# Fitting a minibinder to a tetratricopeptide repeat protein

The surface this binder covers is mostly helical, with aromatic and other hydrophobic side chains set among charged and polar ones. It belongs to a tetratricopeptide repeat-containing protein from Alkalibacterium gilvum.

Target sequence: MGTFSLISDLLRQQSETADFEQVFNKTTGTELSKLHESLSSVENKRSLAWDMWTMESNYKEADVLYKEILKELPAHSDTWQNYAMMLEQSQNWDAAIKARKEHTRVNPTADSLVSLSYMLIFTDSKEALTQASLAVEAAEKEPYGYLNFYKQWEEDARHYHQLMKENRSQEAYDFIMESEHADYFRHL

The starting binder has 67 residues and three helices: MRERLAEEVLESMLEELGSPASPYVRYADRAAREFRENRDDPEIRARSLAELIRYARAFARRKGYIR

A model of the two together, with the target as the first chain:
């Protein structure tokens, strides 16, 4: 897998040097710090916001930082992505849905569409299914596919929706939470 | 970053590689691809590596492997 291959490479590089952060910064870091200052008061702010909520549990300051970015750059897809994740983890469901809708609006990829679909499944299963179908359509056009996985989600969202129409809500919930898709909900 | 911690994160992710339902998995995978595919762009490589580390750390913390 690409993710694990890269992590293995990072571990190997770290074992070859006394200070991985120094190598990182020498390759990119003084230049990266200056690039971050020039590219990305936005990227620095987004990274700080991420650490605030994921490492420091400081959701209030992270919220301030994300809003500052989005005030200046309302179409900044990566910030909407991270902000939505924070809102989901804090179980602020209404705000999370709104953030996922904005993420999808500014960057309608299979990722943003399926994430919105997941967020909607338990509150608006018909719309969740619509977004799942759009995610499949987008995935057919993307070079790095989770296409088969998203097709499976669309089928499962359809089954969930049918069960809900039949007033079988506990069965519908159990079906999702016993599926491969449950990782989304368990890792929130 | 110490070797043992990084190895523990890698092993955990290899054993716990979830489905693409998890945004941590999708975004770490995307960052890893960007890192590999942009060998000649130090800005993109630095950004993508930082992203990969951030998603991996957050995943590991949620799983209880680090504090």
């Amino acid at each position: 897998m690409g993710t694990f291959s890269l992590i293995s490479d990072l571990l190997r590089q770290q074992s070859e040097t006394a200070d991985f952060e120094q190598v990182f910064n020498k390759t990119t870091g003084t230049e990266l710090s200056k690039l971050h200052e020039s590219l990305s008061s936005v990227e620095n702010k987004r990274s700080l916001a991420w650490d605030m909520w994921t490492m420091e549990s400081n959701y209030k300051e992270a919220d301030v930082l994300y809003k500052e970015i989005l005030k200046e750059l309302p179409a900044h897809s990566d910030t909407w992505q991270n902000y939505a994740m924070m809102l989901e983890q804090s179980q602020n469901w209404d705000a999370a849905i709104k953030a996922r809708k904005e993420h999808t609006r500014v960057n309608p990829t299979a990722d943003s569409l399926v994430s919105l679909s997941y967020m909607l499944i338990f509150t608006d299963s018909k719309e969740a299914l619509t977004q799942a179908s759009l995610a499949v359509e987008a995935a057919e056009k993307e070079p790095y596919g989770y296409l088969n996985f998203y097709k499976q989600w669309e089928e499962d969202a359809r089954h969930y929706h049918q069960l809900m129409k039949e007033n079988r809500s506990q069965e519908a919930y159990d079906f999702i939470m016993e599926s491969e898709h449950a990782d989304y909900f368990r890792h929130l | 970053m110490r070797e043992r911690l990084a190895e523990e994160v890698l092993e955990s992710m290899l054993e716990e590689l979830g489905s693409p339902a998890s945004p941590y998995v999708r975004y770490a995978d995307r960052a890893a691809r960007e890192f590999r595919e942009n060998r000649d762009d130090p800005e993109i490589r630095a950004r993508s590596l930082a992203e990969l580390i951030r998603y991996a750390r957050a995943f590991a913390r949620r799983k209880g492997y680090i504090r």

All structures and outcomes here are model predictions, so experiments might show something different. Each variant makes replacements in the current lead, the best binder so far, and is compared with it.

## 1. Position 13

Does Met13 to Phe bring a gain, a loss or no change? No change is predicted. In helix 1, methionine only grazes target Ile7, while the ring rests against target Ile7 and Leu11. Other contacts slip, including binder Leu17 against target Phe4, and the starting design remains the current lead.

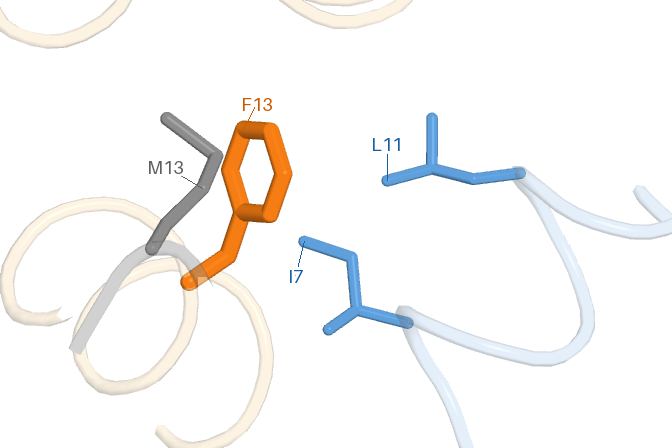
Met13 to Phe beside target Ile7 and Leu11, with the old side chain gray, the new one orange and target residues blue. Throughout, dashed lines are the polar contacts of just the one model drawn; some don't hold up in repeat predictions, and the text doesn't count them.

## 2. Positions 13, 51, 54 and 58

Would Met13 to Glu, Glu51 to Val, Arg54 to Tyr and Ala58 to Gly outcompete the current lead? No, this variant is predicted to lose badly. No reliable binding arrangement emerges. In helix 3, valine cannot keep the salt bridge to target Arg46, and glycine lacks the methyl group that meets target Trp50 and Thr54, but no single replacement can be blamed.

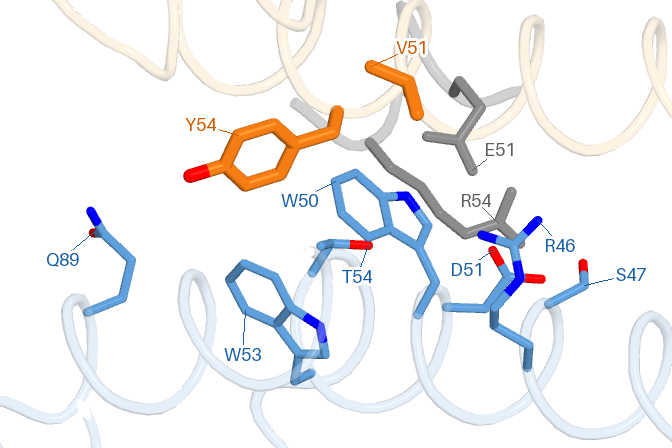
Arg54 to Tyr and Glu51 to Val, with target Arg46, Ser47 and Trp50.

## 3. Positions 3, 35, 52 and 59

Is it fair to say that Glu3 to Asp, Phe35 to Leu, Leu52 to Phe and Phe59 to Asn outperform the current lead? No, predicted binding is far worse, and the binder's placement is uncertain. Only Leu52 has steady partners beforehand, target Leu6 and Ile7. Losing two phenylalanines might also weaken the binder's own fold.

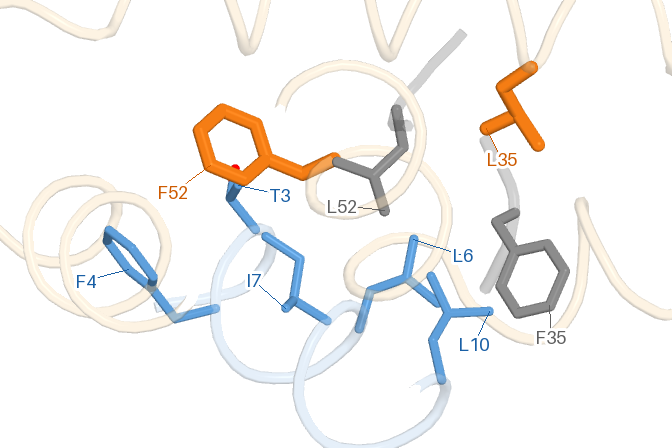
Leu52 to Phe and Phe35 to Leu, with target Phe4, Leu6 and Ile7.

## 4. Position 37

Up, down or flat: where does Glu37 to Phe take binding? Flat, by prediction. This helix 2 glutamate has no steady partner, whereas the ring reaches target Tyr144. The added contact brings no clear benefit and is not kept.

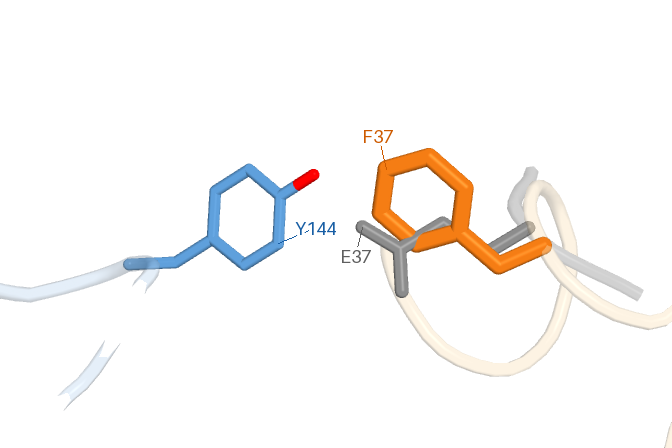
Glu37 to Phe beside target Tyr144.

## 5. Position 54

After Arg54 to Leu, does the binder hold on more or less avidly? Far less avidly, the prediction suggests. From helix 3, arginine lies against target Ser47 and Trp50, with a backbone hydrogen bond to the latter. Leucine yields no dependable complex, so a branched, purely hydrophobic side chain probably suits this partly polar site poorly.

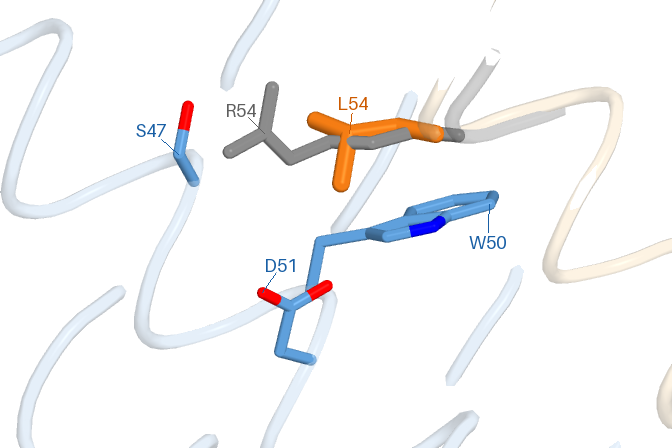
Arg54 to Leu, with target Ser47, Trp50 and Asp51.

## 6. Position 21

Gain, loss or no change from Ala21 to Glu? No change is expected. This loop residue keeps target Phe149 but trades target His181 for Glu180 as the binder shifts. Repulsion between the two glutamates may offset new packing elsewhere. Alanine stays.

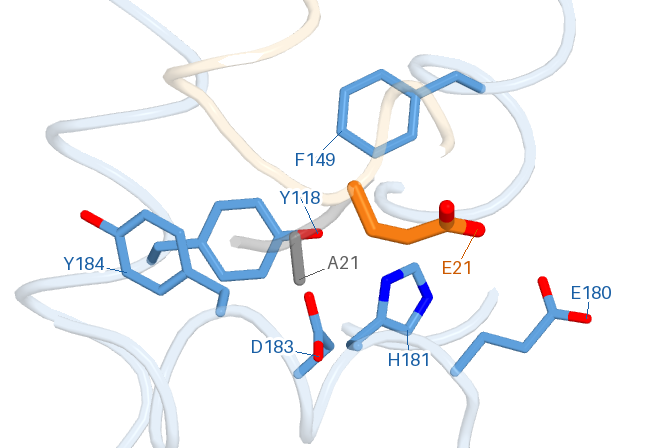
Ala21 to Glu, with target Phe149, Glu180 and His181.

## 7. Position 17

Would Leu17 to Phe outcompete the current lead? Plausibly not, as they are modelled as evenly matched. The helix 1 leucine leans on target Phe4, while the ring, in a shifted complex, merely brushes target Asp183. That leucine contact seems dispensable, but the current lead stands.

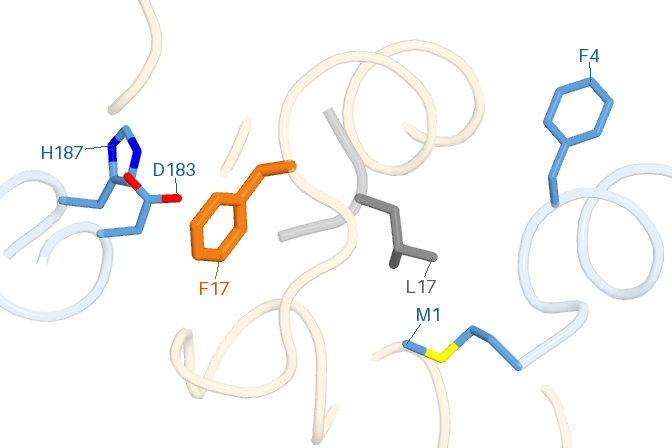
Leu17 to Phe, with target Phe4 and Asp183.

## 8. Position 54

Does Arg54 to Lys outperform the current lead? No, predicted performance is on par, so arginine stays. Lysine preserves the packing against target Ser47 and Trp50 without the backbone hydrogen bond. Set beside leucine, it suggests that a polar or positive tip matters here, perhaps because target Asp51 is near.

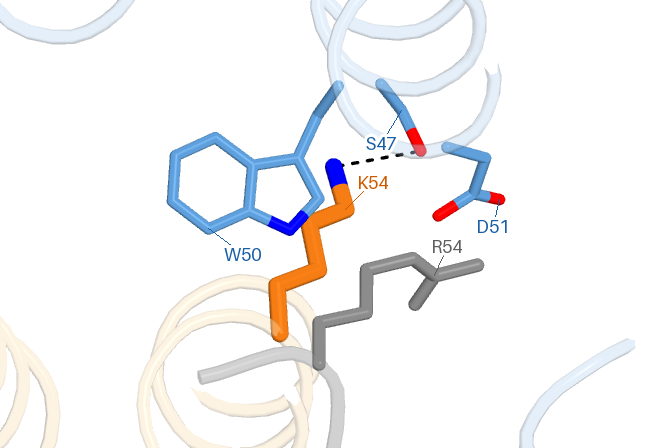
Arg54 to Lys, with target Ser47, Trp50 and Asp51.

## 9. Positions 2, 7, 26 and 62

Is binding up, down or flat with Arg2 to Gly, Glu7 to Trp, Arg26 to Glu and Arg62 to Glu? Sharply down in the prediction, with no trustworthy placement. Beforehand, Arg26 forms a salt bridge with target Asp111, and Arg62 donates hydrogen bonds to target Gln89 and the His187 and Leu188 backbone. Glutamate can do neither job, a plausible though unisolated cause.

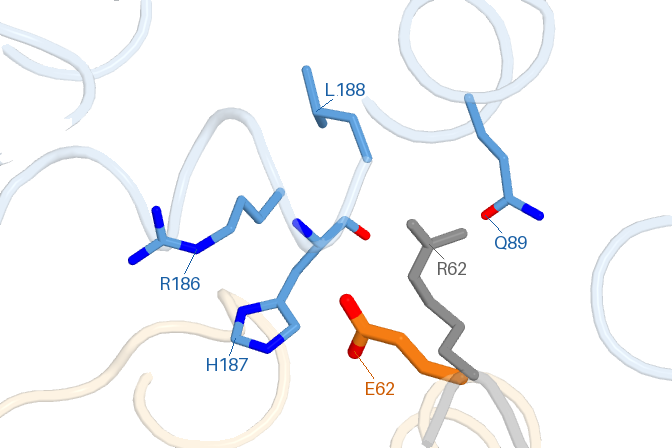
Arg62 to Glu, with target Gln89, His187 and Leu188.

## 10. Positions 20, 21, 27 and 63

After Pro20 to Lys, Ala21 to Leu, Tyr27 to Asp and Lys63 to Gly, is binding more or less avid? Much less, as computed. All four original residues touch the target: the loop pair at target Phe149, tyrosine at target Asp111 and lysine at target His187. Disturbing several sites together may explain why no convincing complex forms.

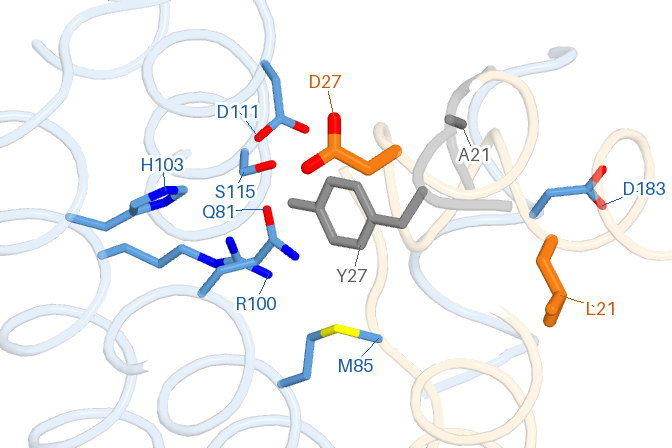
Tyr27 to Asp and Ala21 to Leu, with target Gln81, Met85 and Asp111.

## 11. Positions 1, 10, 28 and 29

Gain, loss or no change from Met1 to Leu, Leu10 to Tyr, Ala28 to Arg and Asp29 to Asn? A large predicted loss. Asparagine keeps the hydrogen bond to target Tyr146, but position 10 loses target Ser8 and Leu11. The binder shifts, and its Tyr24 leaves target Trp50. Added bulk at 10 or 28 could be responsible.

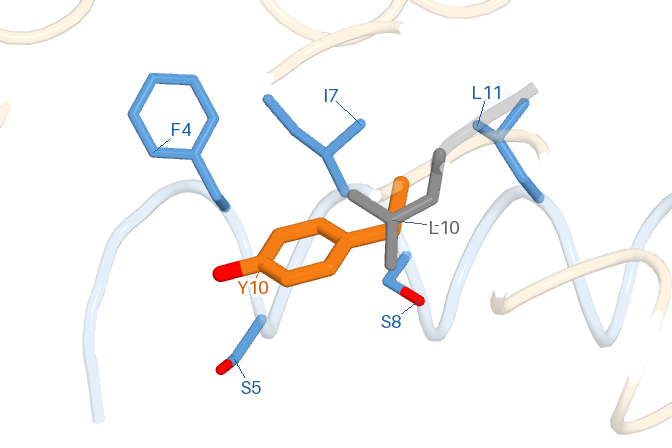
Leu10 to Tyr, with target Ser8 and Leu11.

## 12. Position 36

Would Arg36 to Val outcompete the current lead? Probably not, since the prediction is a tie. This helix 2 arginine only skims target Gly2 and Thr3, and valine has no lasting contact, so little seems at stake. The starting design still leads.

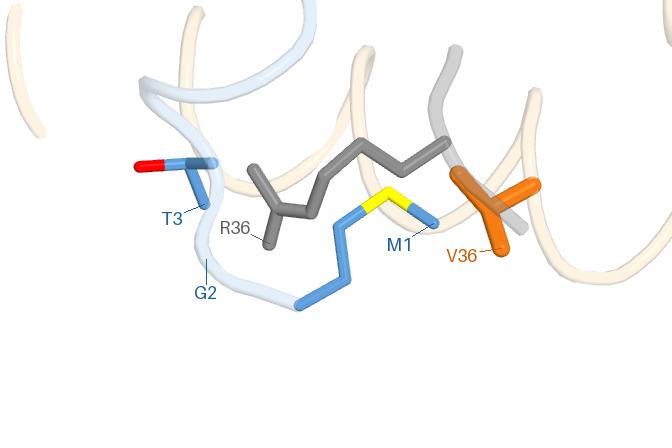
Arg36 to Val, with target Met1, Gly2 and Thr3.

## 13. Position 51

Can Glu51 to Asp be said to outperform the current lead? Yes, it is predicted to bind better and becomes the current lead. The shorter helix 3 side chain keeps the salt bridge to target Arg46 and leaves the like-charged target Glu43, but approaches target Asp78. Some contacts elsewhere disappear, so the contacts do not clearly explain the gain.

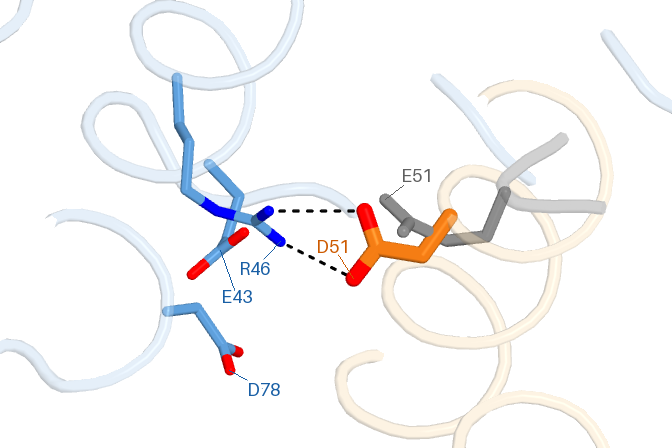
Glu51 to Asp, with target Glu43, Arg46 and Asp78.

## 14. Positions 7, 27, 29 and 62

Up, down or flat for Glu7 to Val, Tyr27 to Asn, Asp29 to Leu and Arg62 to Glu? Predicted binding is far down, and the complex is unresolved. Leucine cannot reproduce aspartate's hydrogen bond to target Tyr146, and glutamate cannot donate arginine's bonds around target Leu188. The individual effects remain unknown.

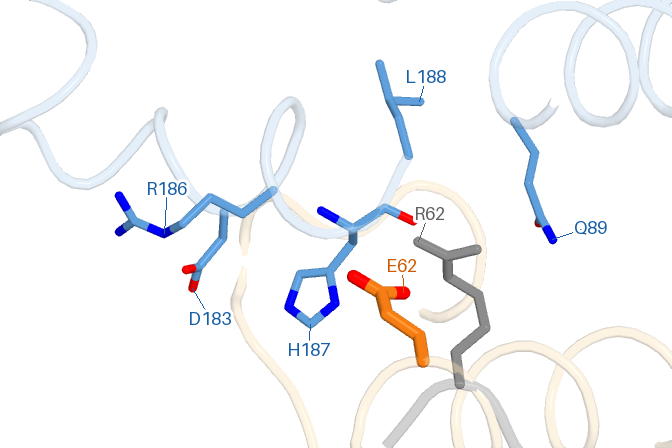
Arg62 to Glu, with target Gln89, Asp183, His187 and Leu188.

## 15. Positions 16, 17, 27 and 54

After Glu16 to Arg, Leu17 to Tyr, Tyr27 to Asn and Arg54 to His, does the binder hold more or less avidly? More avidly, by prediction, and all four are carried forward.

As the binder shifts, Arg16 gains target Leu6, and position 17 moves from target Phe4 to Leu6 and Ile7. In helix 2, Asn27 gives up target Met85, Arg100 and Asp111 but hydrogen-bonds to target Gln81. His54 loses the salt bridge that arginine makes with target Asp51 in the preceding lead, keeps target Ser47 and Trp50, and adds target Leu32. The credit belongs to the set.

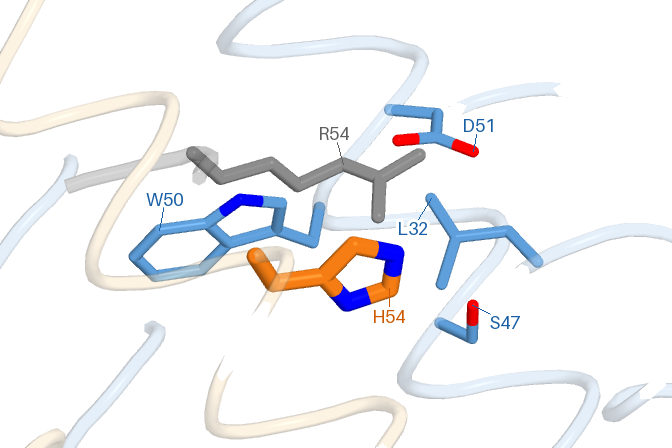
Arg54 to His, with target Leu32, Ser47, Trp50 and Asp51.

## 16. Position 65

Gain, loss or no change from Tyr65 to Phe? No change is computed. The loop tyrosine has no steady partner, while phenylalanine meets target Phe20 in a shifted complex. Binder Ala6 also gains hydrophobic contacts without apparent benefit, so tyrosine stays.

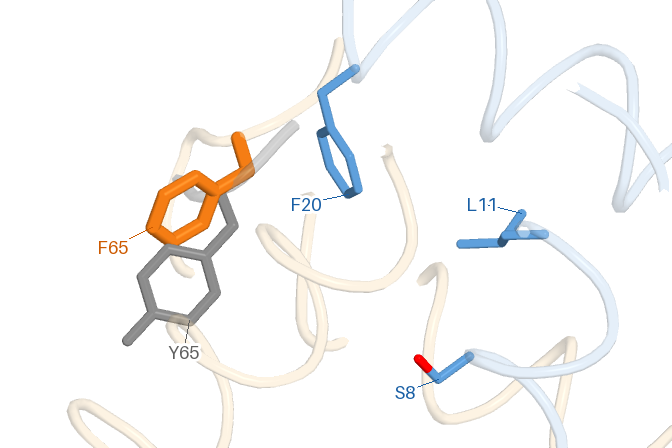
Tyr65 to Phe, with target Ser8, Leu11 and Phe20.

## 17. Position 20

Would Pro20 to Glu outcompete the current lead? No, it is expected to lose heavily. Proline nestles against target Tyr146 and Phe149, whereas glutamate finds no steady partner. The binder moves, and its Arg26 loses a hydrogen bond to target Ser115. Proline's rigid, nonpolar ring probably both shapes the loop and suits this aromatic patch.

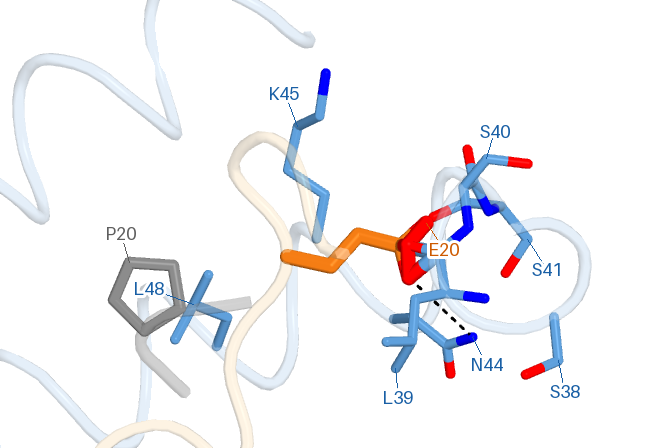
Pro20 to Glu, with target Ser38, Leu39 and Lys45 and the old binder overlaid on the new pose.

## 18. Position 12

Does Ser12 to Glu outperform the current lead? No, predicted binding is on par. The helix 1 serine hardly reaches target Leu6, and glutamate makes no stable contact, suggesting a peripheral position. Serine stays.

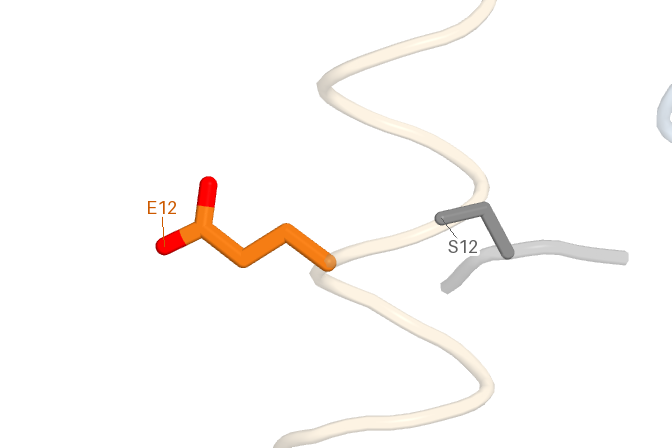
Ser12 to Glu, with no target residue close enough to draw.

## What this target wants

The best design combines Glu16 to Arg, Leu17 to Tyr, Tyr27 to Asn, Glu51 to Asp and Arg54 to His. It is predicted to bind better than the start, with a confidently modelled interface.

Final sequence: MRERLAEEVLESMLERYGSPASPYVRNADRAAREFRENRDDPEIRARSLADLIHYARAFARRKGYIR

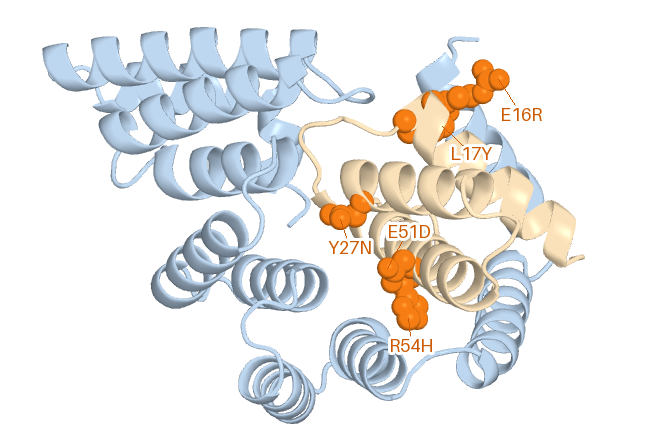
The final complex, with the target pale blue, the binder pale orange and changed side chains as orange spheres.

The predictions most directly favor proline at binder position 20 against target Tyr146 and Phe149, aspartate at 51 facing target Arg46, and a polar, nitrogen-bearing side chain at 54 beside target Ser47 and Trp50. Arginine and lysine serve comparably there, and histidine works alongside binder Arg16, Tyr17 and Asn27.

Evidence from combined replacements also favors keeping arginine at 26, for target Asp111, and at 62, for target Leu188. Binder Tyr24 and Tyr55 cover target Trp50 and Met85, though neither is tested.

The predictions argue against glutamate at 20, leucine at 54 and, less certainly, charge reversals at 26 and 62. Extra phenylalanine contacts at 13, 37 or 65 offer no predicted advantage on their own.